Antibody Fv variants against a DUF6429 domain-containing protein

The target was a DUF6429 domain-containing protein from Pseudomonadota.

Target sequence: MEIDKEKVDEAVLALLHLTLHDEGRAWKSFDWETLNRLHEKGLIQSPVSKAKSVVFTDKGLKESERLLHQLFAKQL

Starting Fv: VH: QVQLQQSGPRLVRPSQTLSLTCAISGDSVSSVALVWSWIRQSPSRGLEWLGRTSQTLSPRNKYAVSVESRITVNPDTSRNQFTLQLNSVTPEDTALYYCARISLVGPLFGRLQYWGQGTLVTVSS VL: QSALTQPASVSGSPGQSITISCTGTSSVDIGDHYVHWYQQHPDKAPKVLLYEDSKRPSGVSSRFSGSKSGNTASLTISGLQAEDQADYHCQSFDSSSRRVFGGGTKLTVL

A model of the two together, with the target as the first chain:
Amino acid sequence: MEIDKEKVDEAVLALLHLTLHDEGRAWKSFDWETLNRLHEKGLIQSPVSKAKSVVFTDKGLKESERLLHQLFAKQL
Amino acid sequence: QVQLQQSGPRLVRPSQTLSLTCAISGDSVSSVALVWSWIRQSPSRGLEWLGRTSQTLSPRNKYAVSVESRITVNPDTSRNQFTLQLNSVTPEDTALYYCARISLVGPLFGRLQYWGQGTLVTVSS
Amino acid sequence: QSALTQPASVSGSPGQSITISCTGTSSVDIGDHYVHWYQQHPDKAPKVLLYEDSKRPSGVSSRFSGSKSGNTASLTISGLQAEDQADYHCQSFDSSSRRVFGGGTKLTVL
Repeated sequence: MEIDKEKVDEAVLALLHLTLHDEGRAWKSFDWETLNRLHEKGLIQSPVSKAKSVVFTDKGLKESERLLHQLFAKQL
Repeated sequence: QVQLQQSGPRLVRPSQTLSLTCAISGDSVSSVALVWSWIRQSPSRGLEWLGRTSQTLSPRNKYAVSVESRITVNPDTSRNQFTLQLNSVTPEDTALYYCARISLVGPLFGRLQYWGQGTLVTVSS
Repeated sequence: QSALTQPASVSGSPGQSITISCTGTSSVDIGDHYVHWYQQHPDKAPKVLLYEDSKRPSGVSSRFSGSKSGNTASLTISGLQAEDQADYHCQSFDSSSRRVFGGGTKLTVL
């Protein structure tokens, strides 16, 4: 089975939004390859650090909220 | 250029509601990337974060434990401002009140970098 | 009582180094959260001095340094100058992501 990494990146970006805490940080709870791809796409700041959390870019924050709604919001 | 301009009464009687307003220029109160906060300062308690409102964080409103039963912070999109309401005030609520902005993104993320001019509120009979 | 414990006052002479501590209380464990430091001169709003335990904003002298170990954060001012006389506040977050401040420390430069 071949995994669609673009769909993985979208799902992880959406789930990062759910982990927002301390007014602007998201928990580093996902694999390094996915976090690095999100960084290369300009969606998060560099995940390469000792910090336990990452910060969205402006583009990443907006896209993460859109994807959270698109992928995981309850249908009414 | 971001500016926060405060307004509201400087004297409030005990048991009444303290209401303060923070008008925003250079940003939108409804921005998903911004968090709008109230902080007060007194000689006896120092700086106290009171609460904030956000379009993005969950819950959208969050308050300090010490005031959470009496406080409301609300955005007002039509006037591009946000408000503090503190109910049932006592002399212990006498303080210098500040509004402030936090960004969730950018080089100043997570910091109380932009503050209003401050409003000294006295609660006295 | 403040959510974070700071000494009420500290003093030092020009050229000396001083350290201001900030310790979490039973309700606040700052080891799990970042600590920010603010400098406040009389009649002015606080200004960000250090953020994320030890980082300096652009324009803040390298004489100011920060560290954190366990439940205690420290602000160190080296080469103390008269203009450093101010109030210093630490700030962190509780387990529910509420911003919490220390009681503040008045620094006197002798």

All structures and outcomes here are model predictions, untested by experiment.

Trial 1 swapped H:Val32 to Ile in CDR-H1 (H: and L: mark the binder's heavy and light chains, each numbered sequentially; target residues have no prefix). The valine only grazed Leu61, Lys62 and Glu65 on a target helix. The variant was predicted to bind more tightly and became the incumbent. Isoleucine packed against Lys62, its extra carbon probably closing a small gap.

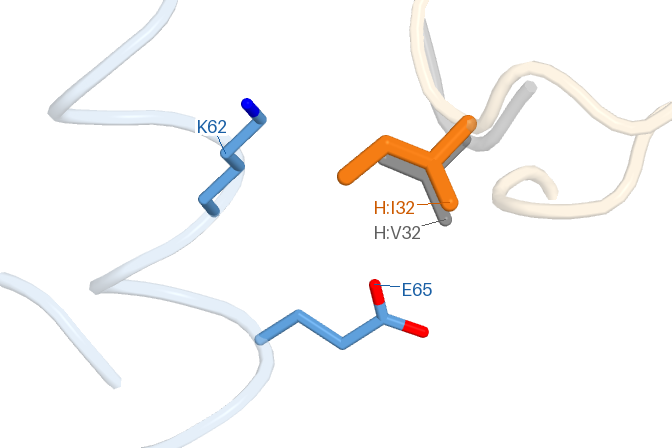
H:Val32 to Ile near Lys62 and Glu65, with the old side chain gray, the new one orange and target residues blue. Dashes in these pictures mark polar contacts in a single prediction; the text goes by what most predictions agree on, which may be fewer bonds.

Trial 2 changed H:Leu104 to Val in CDR-H3, where leucine rested against Glu23 and Leu61. The swap was computed to be strongly unfavorable. Valine kept Glu23 but lost Leu61, suggesting that leucine's length and shape suited the space between them. A new salt bridge from H:Arg60 to Glu65 did not compensate.

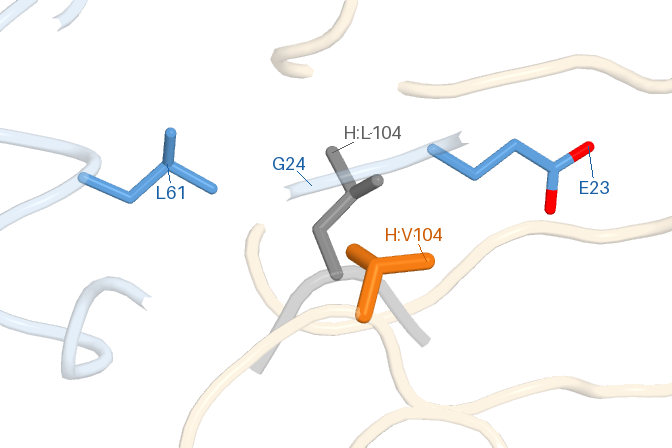
H:Leu104 to Val, with target Glu23, Gly24 and Leu61.

In trial 3, L:Phe93 to Leu replaced a CDR-L3 ring that lay against the target loop at Asp22 and Glu23. Predicted binding was far weaker. The variant could not be placed reliably, so its contacts offered no explanation.

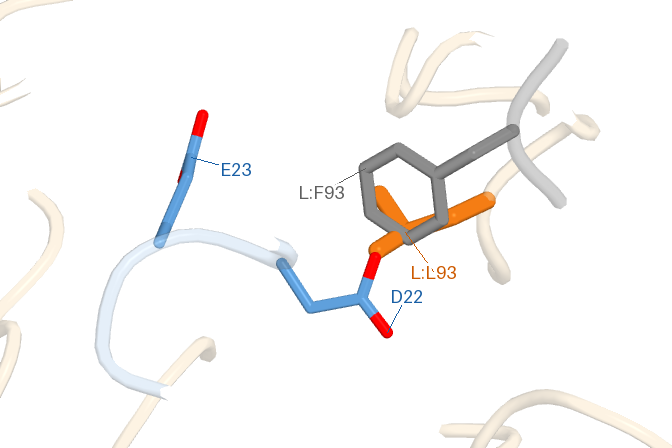
L:Phe93 to Leu beside target Asp22 and Glu23.

Trial 4 replaced the same ring by swapping L:Phe93 to Lys. This too was computed to be highly unfavorable, again without a trustworthy structure. A positive charge might seem suited to two acidic neighbors, but both results suggested that the site depended on the flat aromatic ring.

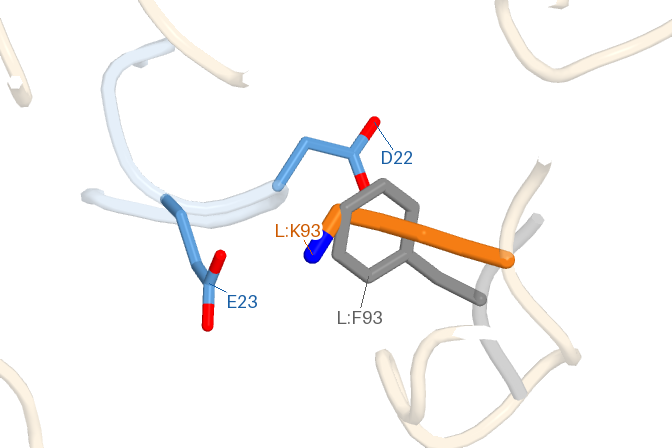
L:Phe93 to Lys beside target Asp22 and Glu23.

Trial 5 took L:Ser97 to Leu in CDR-L3. The serine hydrogen-bonded to both the backbone and side chain of Asp22. The variant was predicted to bind much more weakly. Leucine leaned on His21 instead, H:Arg52 switched its salt bridge from Glu23 to Asp22, and H:Leu57 and H:Leu104 lost Glu23. Removing the hydroxyl apparently unsettled the grip on this whole loop.

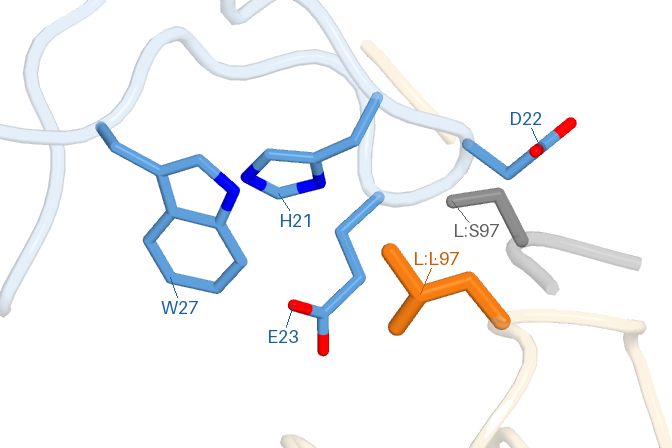
L:Ser97 to Leu among target His21, Asp22, Glu23 and Trp27.

Trial 6 swapped H:Phe109 to Val in CDR-H3, where the ring contacted Arg25 and Val55. Computed to be strongly favorable, the swap entered the incumbent. Valine sat against Gly24 and Val55, while H:Val105 gained Phe56 and L:Arg99 lost its packing with Glu23. The smaller side chain may have let CDR-H3 settle closer to the target.

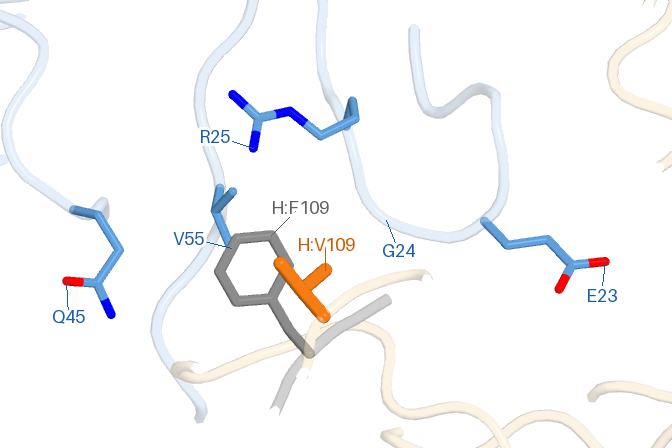
H:Phe109 to Val, with target Glu23, Gly24, Arg25, Gln45 and Val55.

Trial 7 combined H:Leu104 to Tyr with L:Glu52 to Asp in CDR-L2. The leucine touched Glu23, Gly24 and Leu61, and the glutamate formed a salt bridge with Arg25. The double variant was predicted to bind far more weakly. Both new residues kept those partners, and contacts formed elsewhere, but H:Val105 lost Phe56 and Leu61, and H:Val109 lost Gly24. Tyrosine's bulk may have displaced its neighbors, though neither swap was tested alone.

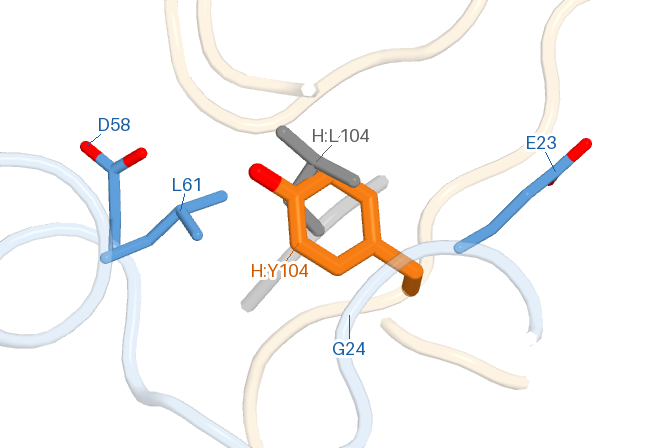
H:Leu104 to Tyr near target Glu23, Gly24, Asp58 and Leu61, with the old binder superimposed on the new pose.

Trial 8 revisited that leucine, between Glu23, Gly24 and Leu61, with H:Leu104 to Phe alone. The computed effect was very unfavorable, and no dependable pose emerged. Taken with the valine and tyrosine results, this suggested a space closely matched to leucine.

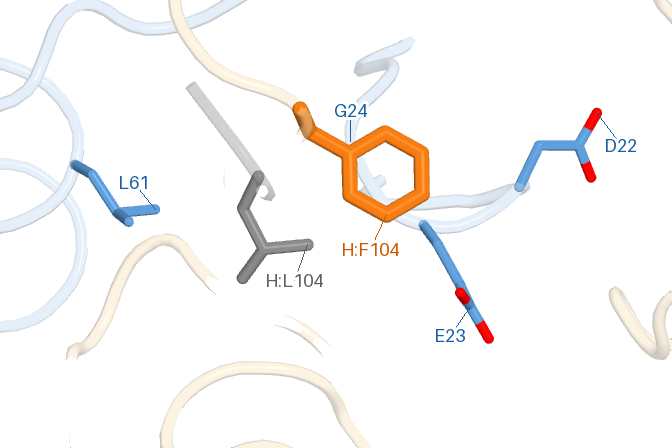
H:Leu104 to Phe, overlaid on the earlier design's pose, with target Asp22, Glu23, Gly24 and Leu61.

Trial 9 paired H:Ile102 to Thr with H:Val105 to Leu, both in CDR-H3. The isoleucine just brushed Glu23, while the valine nestled against Phe56, Thr57, Asp58 and Leu61. Binding was predicted to be weaker. Leucine kept the valine's partners and threonine hydrogen-bonded to Glu23, but H:Arg52 lost its salt bridge to that residue. This loss may have outweighed the gains, although the swaps' effects could not be separated.

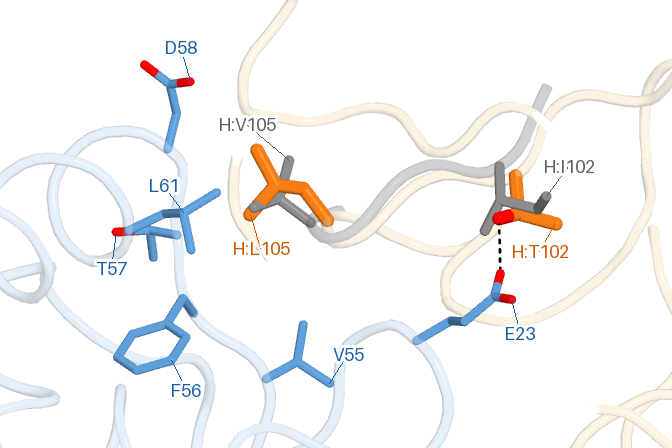
H:Ile102 to Thr and H:Val105 to Leu, with target Glu23, Val55, Phe56, Thr57, Asp58 and Leu61.

Trial 10 changed H:Pro59 to Leu in CDR-H2 and H:Arg111 to Ala in CDR-H3. Neither original residue had a persistent target contact. The variant was predicted to bind more tightly, and both swaps were carried forward. Leucine only skimmed Leu20, and alanine made no lasting contact. However, H:Leu57 left Leu20 and Glu23 and made a backbone hydrogen bond to Glu65, while H:Ile32 gained packing with Glu65 and H:Val35 with Glu23. Removing proline may have freed CDR-H2 to shift, but neither swap could be credited individually.

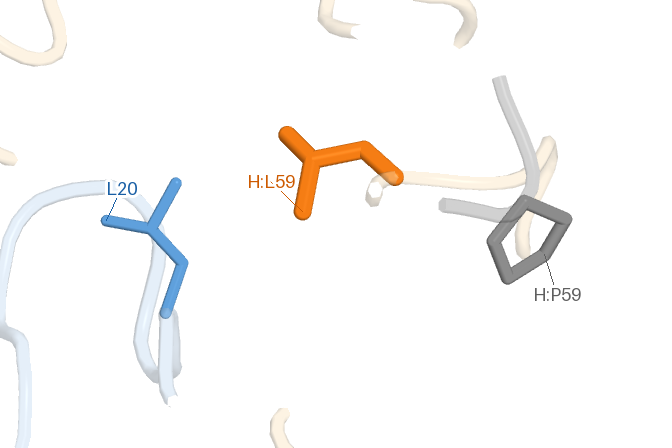
H:Pro59 to Leu near target Leu20.

Trial 11 combined H:Leu57 to Arg with H:Ile102 to Tyr. Besides its backbone bond, the leucine lay along Glu65, Leu68 and His69; the isoleucine scarcely reached Glu23. The pair was computed to be strongly unfavorable. Arginine held no stable contact, tyrosine packed and hydrogen-bonded with Asp22, and H:Val35, H:Arg52 and H:Leu104 all lost Glu23. Lost helix packing, a disturbed acidic loop, or both could have been responsible.

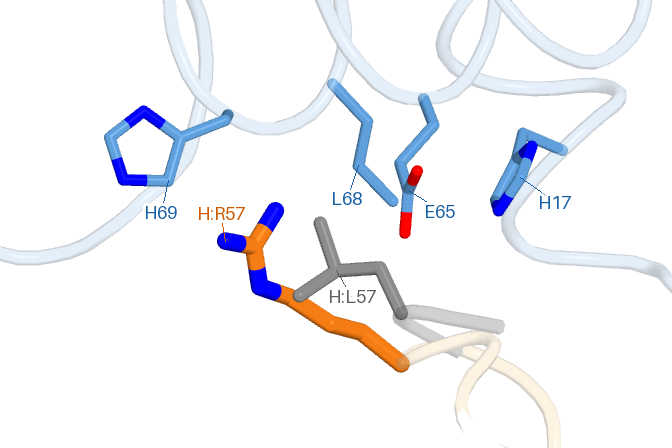
H:Leu57 to Arg, with target His17, Glu65, Leu68 and His69.

Trial 12 swapped L:Tyr34 to His in CDR-L1, where tyrosine packed against and hydrogen-bonded to Arg25. Predicted binding was about the same, and the incumbent stayed. Histidine kept only the packing, suggesting that the hydrogen bond added little.

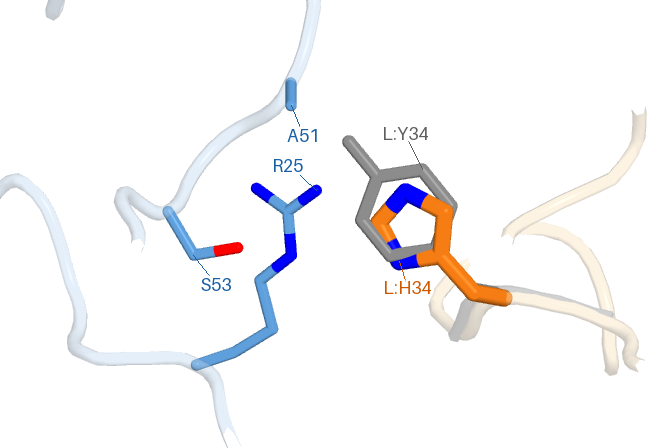
L:Tyr34 to His near target Arg25, Ala51 and Ser53.

In trial 13, L:Asp32 to Glu lengthened a CDR-L1 side chain that formed a salt bridge with Lys52. The swap was computed to be roughly neutral and was not kept. The bridge survived, probably because the flexible lysine accommodated either length.

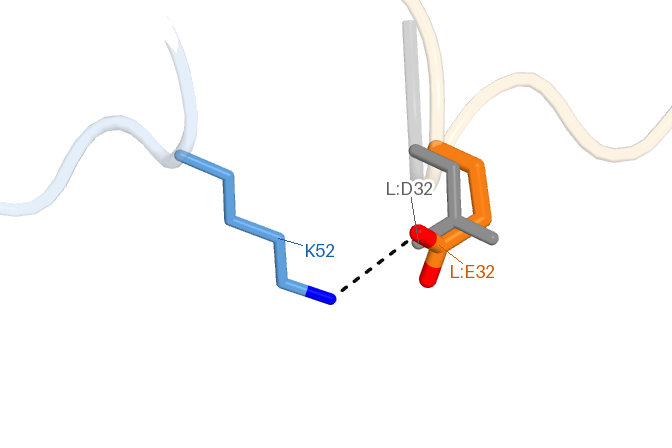
L:Asp32 to Glu beside target Lys52.

Trial 14 changed H:Gly106 to Ser in CDR-H3, where glycine lightly touched Gln45. The variant was predicted to bind about as tightly as the incumbent, which was retained. Serine added a hydrogen bond to Gln45, perhaps worth little more than the bonds to water it replaced.

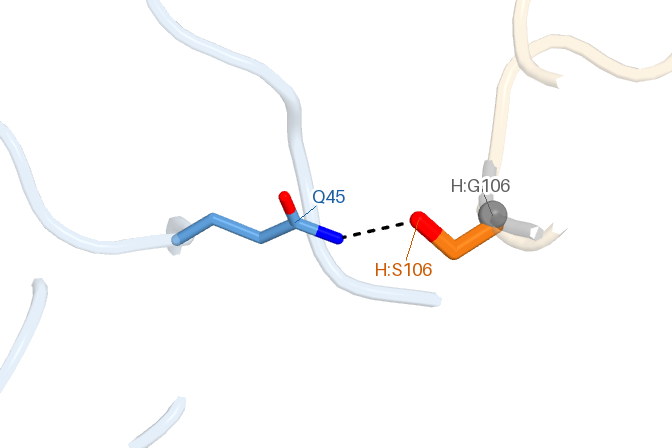
H:Gly106 to Ser beside target Gln45.

Trial 15 took H:Gln55 to Tyr in CDR-H2, where glutamine had only glancing contact with Glu65. Computed binding hardly changed, and the swap was set aside. Tyrosine's contact was equally marginal, consistent with a peripheral position.

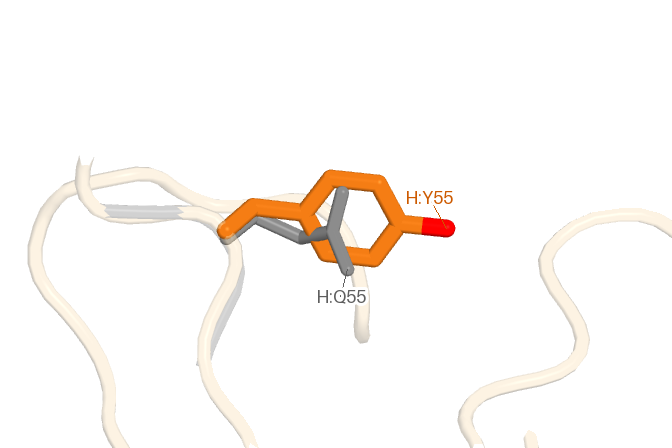
H:Gln55 to Tyr, with no target residue near enough to draw.

The best design came from trial 10 and carried H:Val32 to Ile, H:Pro59 to Leu, H:Phe109 to Val and H:Arg111 to Ala. It was predicted to bind far more tightly than the start, with a confidently modelled interface.

Final Fv: VH: QVQLQQSGPRLVRPSQTLSLTCAISGDSVSSIALVWSWIRQSPSRGLEWLGRTSQTLSLRNKYAVSVESRITVNPDTSRNQFTLQLNSVTPEDTALYYCARISLVGPLVGALQYWGQGTLVTVSS VL: QSALTQPASVSGSPGQSITISCTGTSSVDIGDHYVHWYQQHPDKAPKVLLYEDSKRPSGVSSRFSGSKSGNTASLTISGLQAEDQADYHCQSFDSSSRRVFGGGTKLTVL

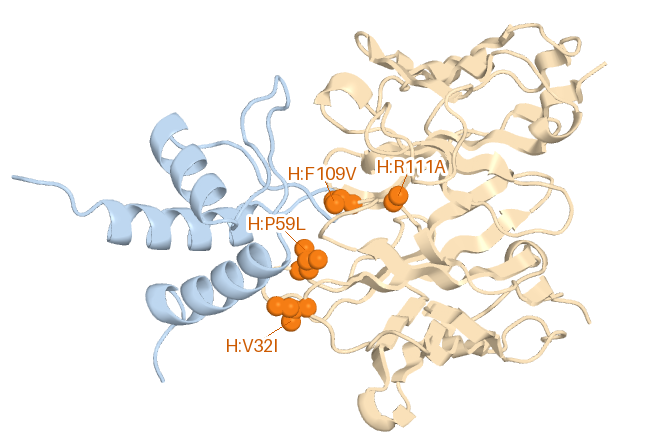
The final complex, with the target pale blue, the binder pale orange and side chains that differ from the start as orange spheres.

On the target loop from Asp22 to Arg25, the predictions favored precise polar partners. L:Ser97 and L:His33 hydrogen-bonded to Asp22, with the ring of L:Phe93 packed against it. H:Arg52 and L:Arg99 supplied positive charge for Glu23, while Arg25 met the acidic L:Glu52 and a ring at L:34, either Tyr or His. Beyond this loop, either acid at L:32 served Lys52.

For the heavy chain's packing, the predictions favored well-sized aliphatic side chains: Leu at H:104 spanning Glu23 and Leu61, Val at H:105 against Phe56 and Leu61, Val at H:109 against Gly24 and Val55, and Ile at H:32 and Leu at H:57 along the helix from Lys62 to His69. They argued against shortening H:104, placing Phe at H:104 or H:109, and removing the ring at L:93 or the hydroxyl at L:97. Every variant that broke the salt bridge between H:Arg52 and Glu23 was also predicted to bind more weakly.